Fitting an antibody to the surface of LpdD

How do you grip a surface where charged side chains, polar amides and small hydrophobic patches lie side by side? Polar groups need new partners when they give up water, while nonpolar ones need a close fit. That is the problem posed by this site on LpdD, a protein from Lactiplantibacillus plantarum, and our binder is an antibody Fv.

Here is the target: MATFTTEQAGYQMQAILQVIGYDLLIVVTGGTNPHIGDVTTLTASTVPETVKFPSHDGRFHKDNFISERMAKRIQRYLAGSCTITAGIHVNQITKAQIAAAAPMTDDLSRQIISWLQAHPVQAEKPEYYGQDEQPR

And here is the starting design: VH: EVQLVQSGAEVKKPGESLKISCKGSGYNFAVRYIGWVRQMPGKGLEWMGDIFAYFGDAYYSEKFKVQVTISADKSISTAYLQWSSLKASDTAMYYCARINYGKGAALDYWGQGTLVTVSS VL: DIVMTQTPLSLSVTPGQPASISCRSSQSLVLSYGYTSRHWYLQKPGQSPQLLIYEDSKRAEGVPDRFSGSGSGTDFTLKISRVEAEDVGVYYCMQYRLGTFTFGQGTKVEIK

Every structure here is computed, and each substitution's effect is inferred from the predicted interface rather than measured. H: and L: mark the binder's heavy and light chains, target residues have no prefix, and numbering is sequential along each chain.

At the start, the heavy chain meets the target helix bearing Lys72, Arg73, Gln75 and Arg76, while the light chain reaches toward Tyr22, Ala79 and Leu116. Each step is compared with the working design, the best one so far.

We begin with L:G99V in CDR-L3, where the glycine backbone hydrogen-bonds to Arg76. Predicted binding is greatly reduced, and the glycine stays. The complex cannot be placed reliably, so the contacts offer no explanation.

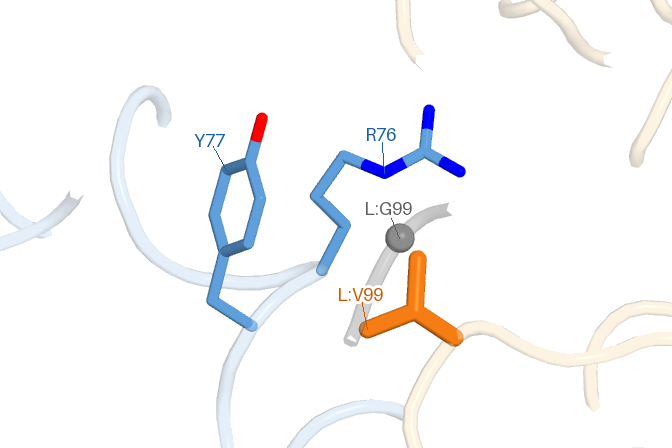
L:G99V beside Arg76 and Tyr77, with the old residue in gray, the new one in orange and target residues in blue. The close-ups each come from a single predicted structure, whose polar contacts are dashed; some don't hold up in repeat predictions, and the text doesn't count them.

Step two combines L:G34V, L:L98N and L:G99V. L:Gly34 in CDR-L1 grazes Tyr22 and Ala79, L:Leu98 in CDR-L3 meets Gln117 through packing and a backbone hydrogen bond, and L:Gly99 bonds to Arg76. The calculation strongly disfavors the set. With an uncertain pose, we cannot divide the blame.

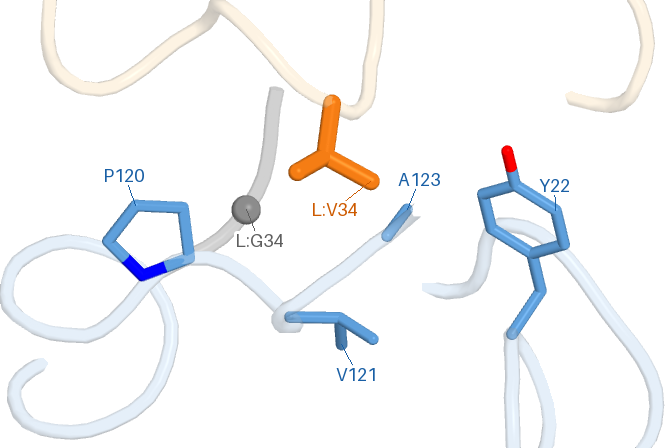
L:G34V with Tyr22, Pro120, Val121 and Ala123, the old binder overlaid on the new pose.

Now take L:L98N alone, replacing the leucine that lies against Gln117. The modelled interface deteriorates sharply. Asparagine only brushes Tyr77 and Gln117, and H:Tyr33 loses its packing with Gln75. In this background the leucine probably helps seat the binder, and new CDR-L1 contacts do not compensate.

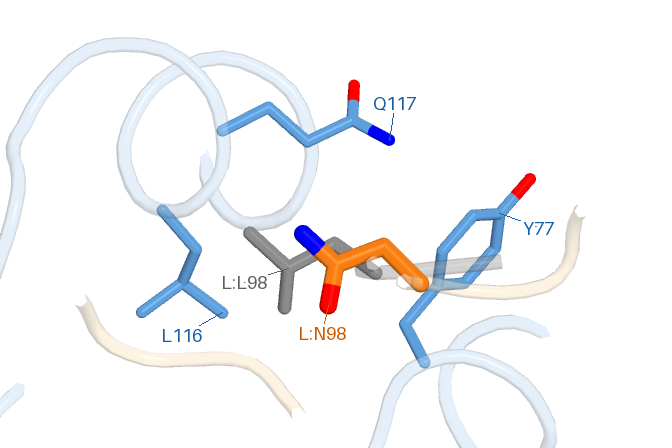
L:L98N beside Tyr77, Leu116 and Gln117.

Step four brings H:A30L in CDR-H1, H:G102D in CDR-H3 and L:G99V. Neither heavy-chain residue has a steady target contact, while L:Gly99 has its bond to Arg76. Predicted binding is improved, and all three enter the working design. H:Asp102 hydrogen-bonds to Ser45, as H:Arg32 now does too, L:Val99 rests against Arg76 and Tyr77, and H:Leu30 just reaches Val47. Notice that this same valine is disfavored alone. Perhaps anchoring at Ser45 supports a pose that accommodates it, though neither heavy-chain substitution is tested separately.

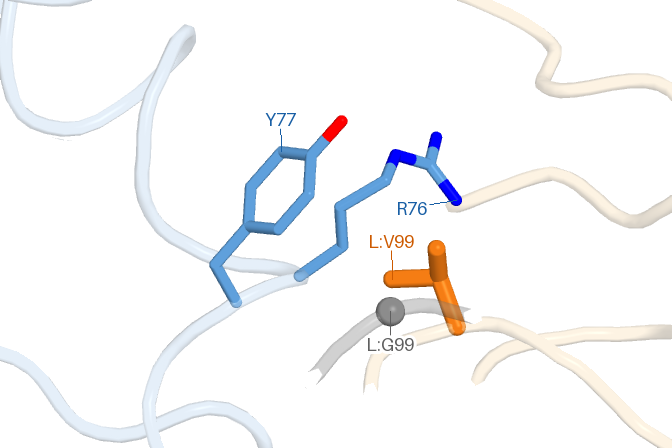
L:G99V with Arg76 and Tyr77.

Next come H:V31L, L:S32D and L:Y33V. H:Val31 skims the loop from Ala44 to Val47, and L:Ser32 touches Gln117. L:Tyr33 nestles among Tyr22, Leu24, Leu78, Ala79, Leu116 and Val121, hydrogen-bonding to target backbone. This variant is predicted to bind much more weakly and has no dependable pose. Losing the large ring is a plausible cause, but it is not isolated.

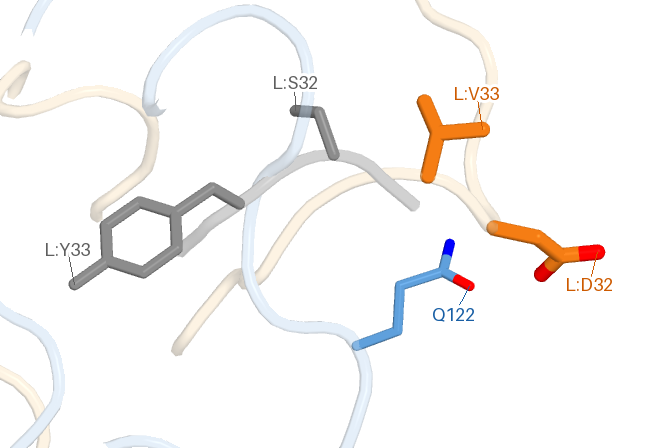
L:Y33V and L:S32D with Gln122, the old binder overlaid on the new pose.

Step six makes H:Y33F, H:D57E and L:L98N. H:Tyr33 in CDR-H1 packs against and hydrogen-bonds with Gln75 and Arg76, H:Asp57 in CDR-H2 forms salt bridges with Lys72 and Arg73, and L:Leu98 contacts Gln117. Together they are expected to hurt badly, and the pose is unresolved. Deleting a hydroxyl and lengthening an acid might upset the polar contacts, but L:L98N is already a suspect.

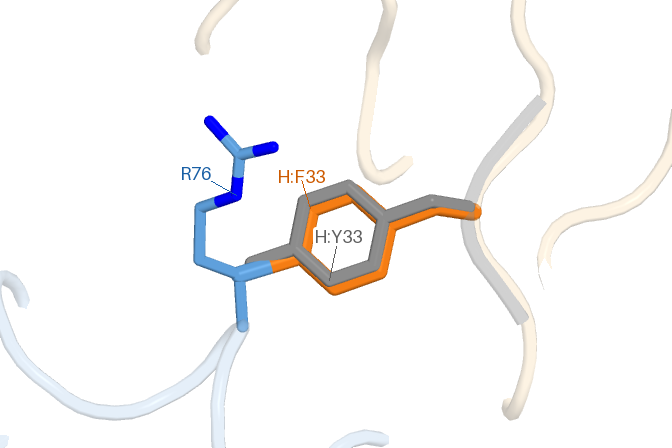
H:Y33F with Arg76, the old binder superimposed on the new pose.

Consider H:L30T, H:Y54W and H:Y59L. The leucine grazes Val47, while in CDR-H2 H:Tyr54 covers Val47 and Pro48 and H:Tyr59 lies against Arg76. Predicted binding falls steeply. Threonine makes no steady contact, tryptophan keeps only Val47, and the new leucine still meets Arg76. The H:Arg32 bond to Ser45 and the H:Asp57 bridge to Lys72 disappear, suggesting a less favorable seating of the heavy chain.

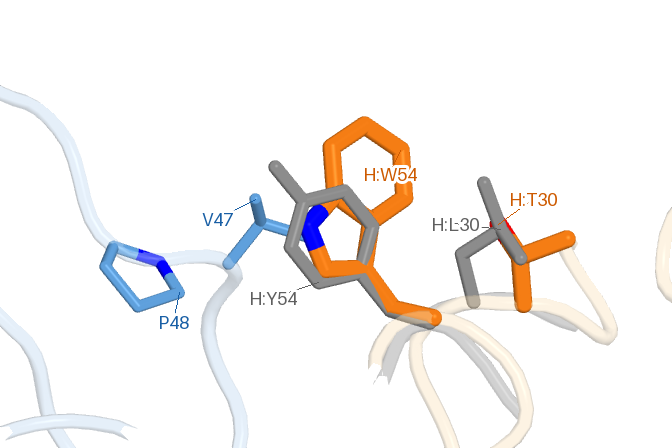
H:Y54W and H:L30T with Val47 and Pro48.

Step eight is H:F52N in CDR-H2, whose phenylalanine leans on Gln75. The modelled interface improves slightly, and we carry the substitution forward. Asparagine hardly reaches Gln75, so the contacts do not explain the gain. A small polar group may simply suit this polar neighborhood.

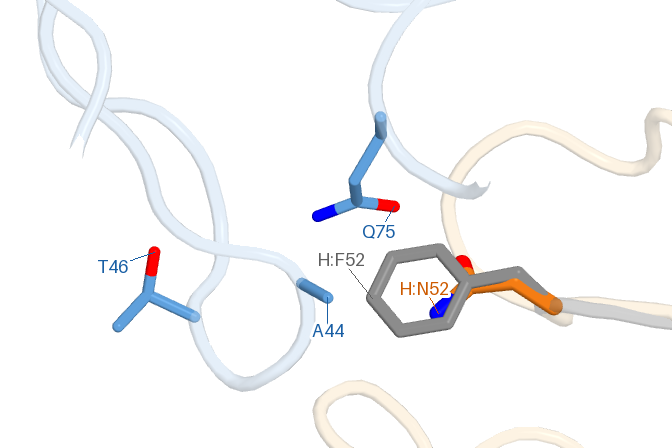
H:F52N with Ala44, Thr46 and Gln75.

Then come H:Y33E, H:N52Y and L:Y35L. H:Tyr33 holds Gln75 and Arg76, H:Asn52 brushes Gln75, and L:Tyr35 in CDR-L1 sits against Ala79. The combination is heavily disfavored by the calculation, with no trustworthy pose. Glutamate may be a poor replacement for a ring lying on the helix, though any of the three could contribute.

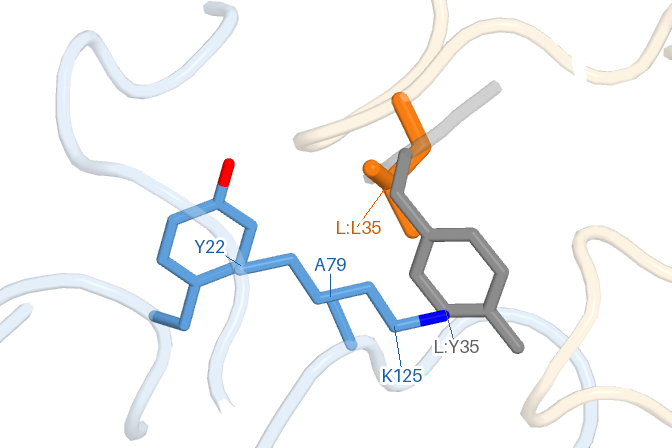
L:Y35L with Tyr22, Ala79 and Lys125.

Step ten joins H:N52F, H:F55Y and L:V99A. H:Asn52 is at the edge of Gln75, H:Phe55 in CDR-H2 fits among Pro48, Ala71, Lys72 and Gln75, and L:Val99 contacts Arg76 and Tyr77. Much weaker binding is predicted, and the placement is uncertain. Since the reversal at H:52 undoes only a slight gain, suspicion falls more on the other two.

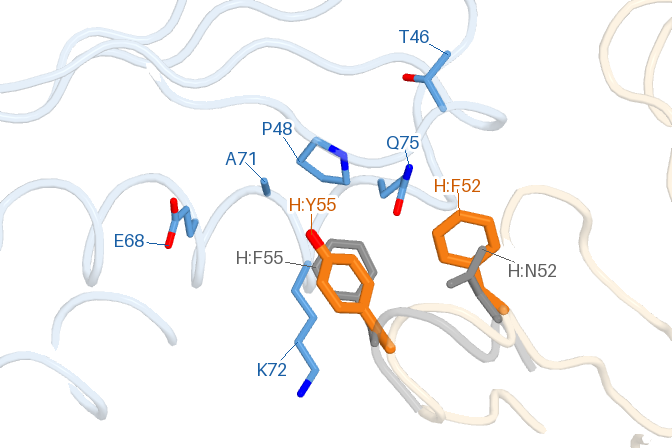
H:F55Y and H:N52F with Pro48, Ala71, Lys72 and Gln75.

What about L:G34V alone, at the glycine that grazes Tyr22, Ala79 and Val121? Predicted binding is essentially unchanged, so the working design keeps glycine. Valine packs against Tyr77, Leu116 and Gln117, but neighboring L:Tyr33 loses its Val121 contact and its bond to the Ala79 backbone. Gains and losses seem to cancel.

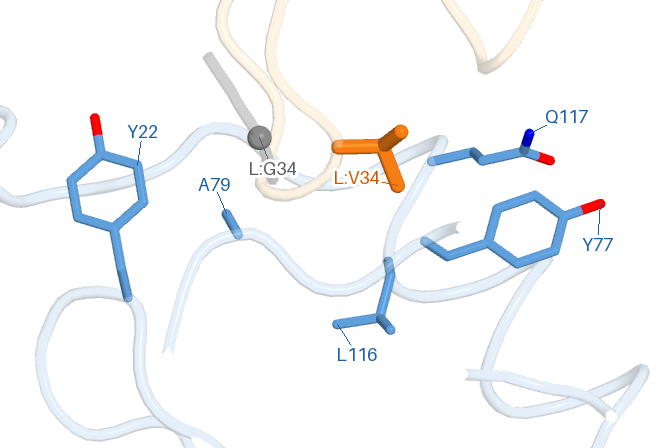
L:G34V among Tyr22, Tyr77, Ala79, Leu116 and Gln117.

Step twelve combines L:L31S, L:G34V and L:V99A. L:Leu31 in CDR-L1 lightly touches His119 and Pro120, L:Gly34 has those same glancing contacts, and L:Val99 meets Arg76 and Tyr77. The modelled interface deteriorates greatly. Serine contacts Pro120 and bonds to the Val121 backbone, and alanine retains both partners, but L:Val34 only skims Leu116. L:Ser32 leaves Gln117, so a rearranged CDR-L1 may be responsible.

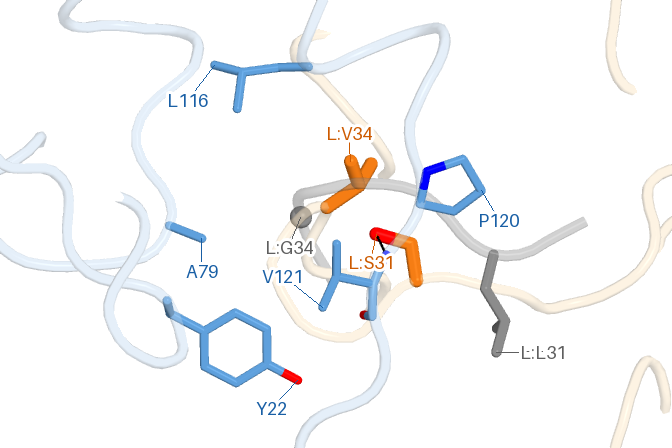
L:L31S and L:G34V with Tyr22, Ala79, Leu116, Pro120 and Val121.

Now we have H:Y33R, H:N100E and L:Y33R. H:Tyr33 lies on Gln75 and Arg76, H:Asn100 in CDR-H3 has no steady partner, and L:Tyr33 occupies the largely hydrophobic patch around Leu116. Predicted binding is severely reduced, and no reliable pose emerges. Arginine would plausibly be repelled near Arg76 and costly to bury near Leu116, but we cannot separate these effects.

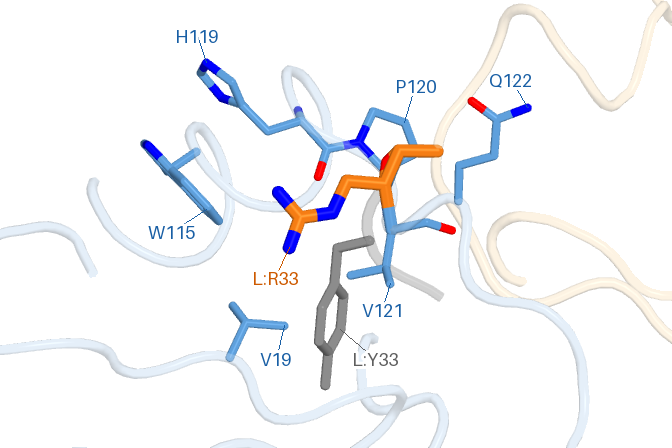
L:Y33R with Val19, Trp115, His119 and Val121, the old binder overlaid on the new pose.

Step fourteen is H:F55Y alone, adding a hydroxyl to the ring among Pro48, Ala71, Lys72 and Gln75. This is expected to hurt a great deal. Tyrosine keeps Pro48 and Lys72 but loses the other two, and H:Arg32 lets go of Ser45. The hydroxyl probably finds too little room or no good partner, displacing the ring.

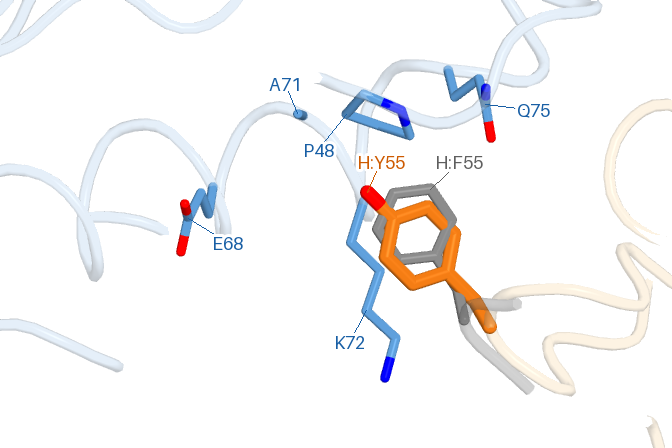
H:F55Y among Pro48, Glu68, Ala71, Lys72 and Gln75.

Next are L:G34V, L:Y35K and L:L98N. The glycine grazes Tyr22, Ala79 and Val121, the tyrosine rests on Ala79, and the leucine on Gln117. The calculation favors this set, and it becomes the working design. L:Val34 packs against Tyr77, Leu116 and Gln117, while L:Lys35 and L:Asn98 keep only faint contact. L:Tyr33 moves from Tyr22 and Leu24 toward Val19, Trp115 and His119. Alone, the valine is neutral and the asparagine, in the starting design, strongly disfavored. The substitutions may therefore cooperate, letting CDR-L1 settle differently, although the lysine's own effect is untested.

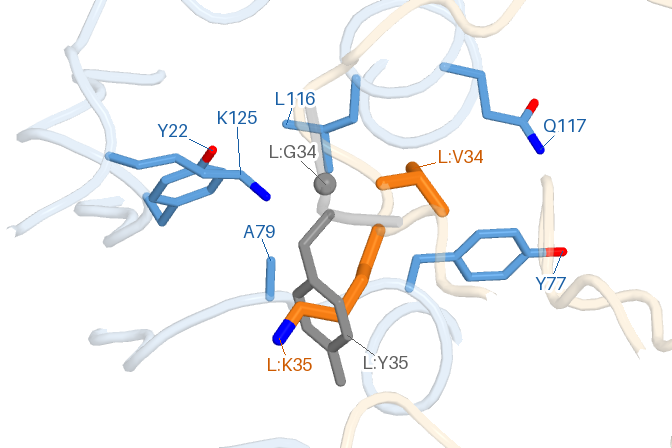
L:G34V and L:Y35K with Tyr77, Ala79, Leu116 and Gln117.

Step sixteen, H:R32N, replaces the CDR-H1 arginine that hydrogen-bonds to Ser45. The variant is predicted to bind more weakly. Asparagine makes no steady contact, presumably because it is too short. H:Val31 also loses Thr46, and H:Asp57 its bridge to Lys72.

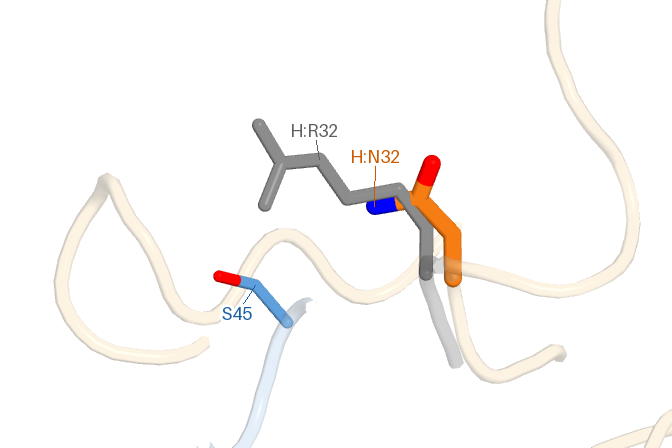
H:R32N with Ser45.

Take H:Y54L, L:L31V and L:V99D. H:Tyr54 covers Val47 and Pro48, L:Leu31 now bonds backbone to backbone with Val121, and L:Val99 lies on Arg76 and Tyr77. The modelled interface is far poorer. L:Val31 keeps the backbone bond, and aspartate forms a salt bridge with Arg76 and hydrogen bonds with Tyr77. But H:Leu54 misses Pro48 and H:Tyr33 loses Gln75. The new polar contacts may not repay those losses and the cost of stripping water from a charge.

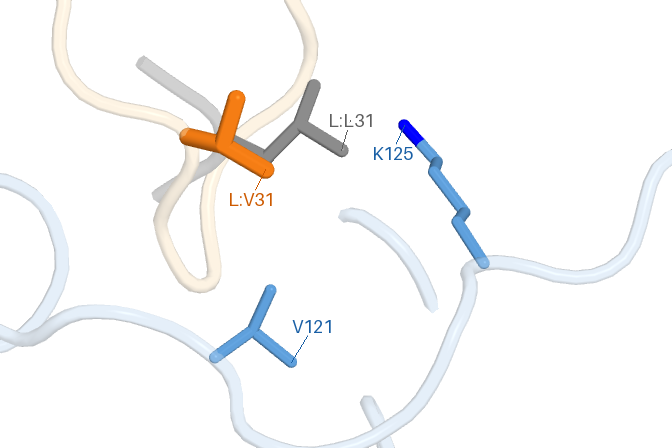
L:L31V with Val121 and Lys125.

Step eighteen introduces H:V31Q, H:F55W and L:V99I. H:Val31 packs against Ser45 and Thr46, H:Phe55 against Pro48, Lys72 and Gln75, and L:Val99 against Arg76 and Tyr77. Predicted binding is reduced. Tryptophan adds Glu68 and Ala71 and hydrogen-bonds to Gln75, and isoleucine keeps both partners, but glutamine only brushes Ser45 and Val47. The H:Arg32 bond to Ser45 and the H:Asp57 bridge to Lys72 break, so the added bulk may shift the heavy chain.

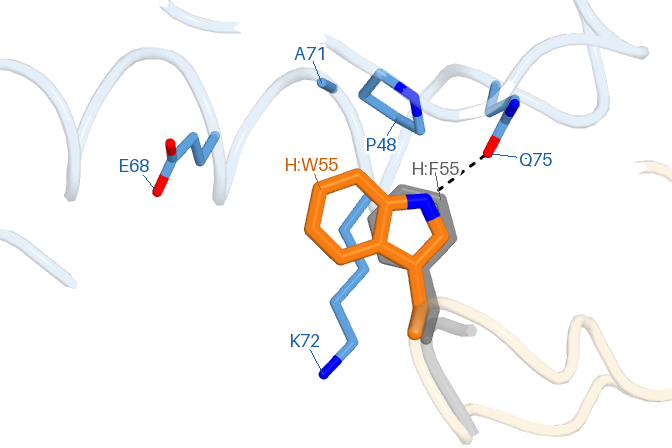
H:F55W among Pro48, Glu68, Ala71, Lys72 and Gln75.

Step nineteen is H:Y101R in CDR-H3, where tyrosine touches Ala44. Computed binding stays about level, and the tyrosine remains. Arginine keeps Ala44, packs against Arg76 and bonds to its backbone. Having two positive charges so close, along with lost contacts at Ser45, Lys72 and Gln75, probably offsets the gain.

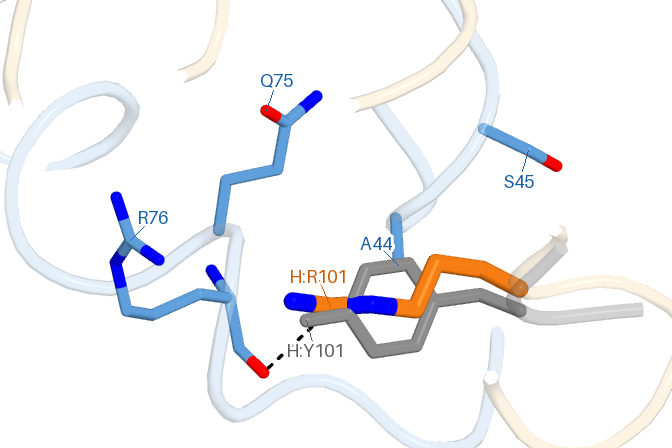
H:Y101R with Ala44, Ser45, Gln75 and Arg76.

The best design overall is the one from step fifteen, carrying H:A30L, H:F52N, H:G102D, L:G34V, L:Y35K, L:L98N and L:G99V. Its interface is confidently modelled, and it is predicted to bind much more tightly than the start.

Here is its sequence: VH: EVQLVQSGAEVKKPGESLKISCKGSGYNFLVRYIGWVRQMPGKGLEWMGDINAYFGDAYYSEKFKVQVTISADKSISTAYLQWSSLKASDTAMYYCARINYDKGAALDYWGQGTLVTVSS VL: DIVMTQTPLSLSVTPGQPASISCRSSQSLVLSYVKTSRHWYLQKPGQSPQLLIYEDSKRAEGVPDRFSGSGSGTDFTLKISRVEAEDVGVYYCMQYRNVTFTFGQGTKVEIK

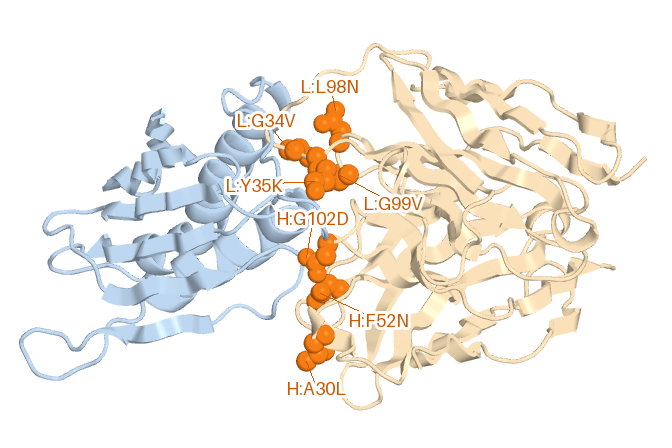
The whole final complex, with the target in pale blue, the binder in pale orange and side chains that differ from the start as orange spheres.

So what does this target want? Along its positively charged helix, the predictions favor acids alongside aromatic rings. H:Asp50 pairs with Arg76 and H:Asp57 with Lys72 and Arg73, while H:Tyr33, H:Phe55 and H:Tyr59 supply packing, with a slight preference for asparagine over phenylalanine at H:52. On the neighboring loop, they favor hydrogen bonds to Ser45 from the long H:Arg32 and from H:Asp102, with H:Val31 against Thr46 and H:Tyr54 over Val47 and Pro48. The favored light chain puts the ring of L:Tyr33 among Val19, Trp115 and Leu116, and compact hydrophobic side chains, L:Val34 and L:Val99, against Tyr77.

The clearest things to avoid, by these calculations, are tyrosine at H:55 and shortening H:Arg32 to asparagine. Replacing H:Tyr33, H:Tyr54 or L:Tyr33 also looks risky, though that evidence comes only from combined substitutions. And at L:34, L:98 and L:99, avoid judging a side chain in isolation, because what the predictions favor there depends on the rest of the binder.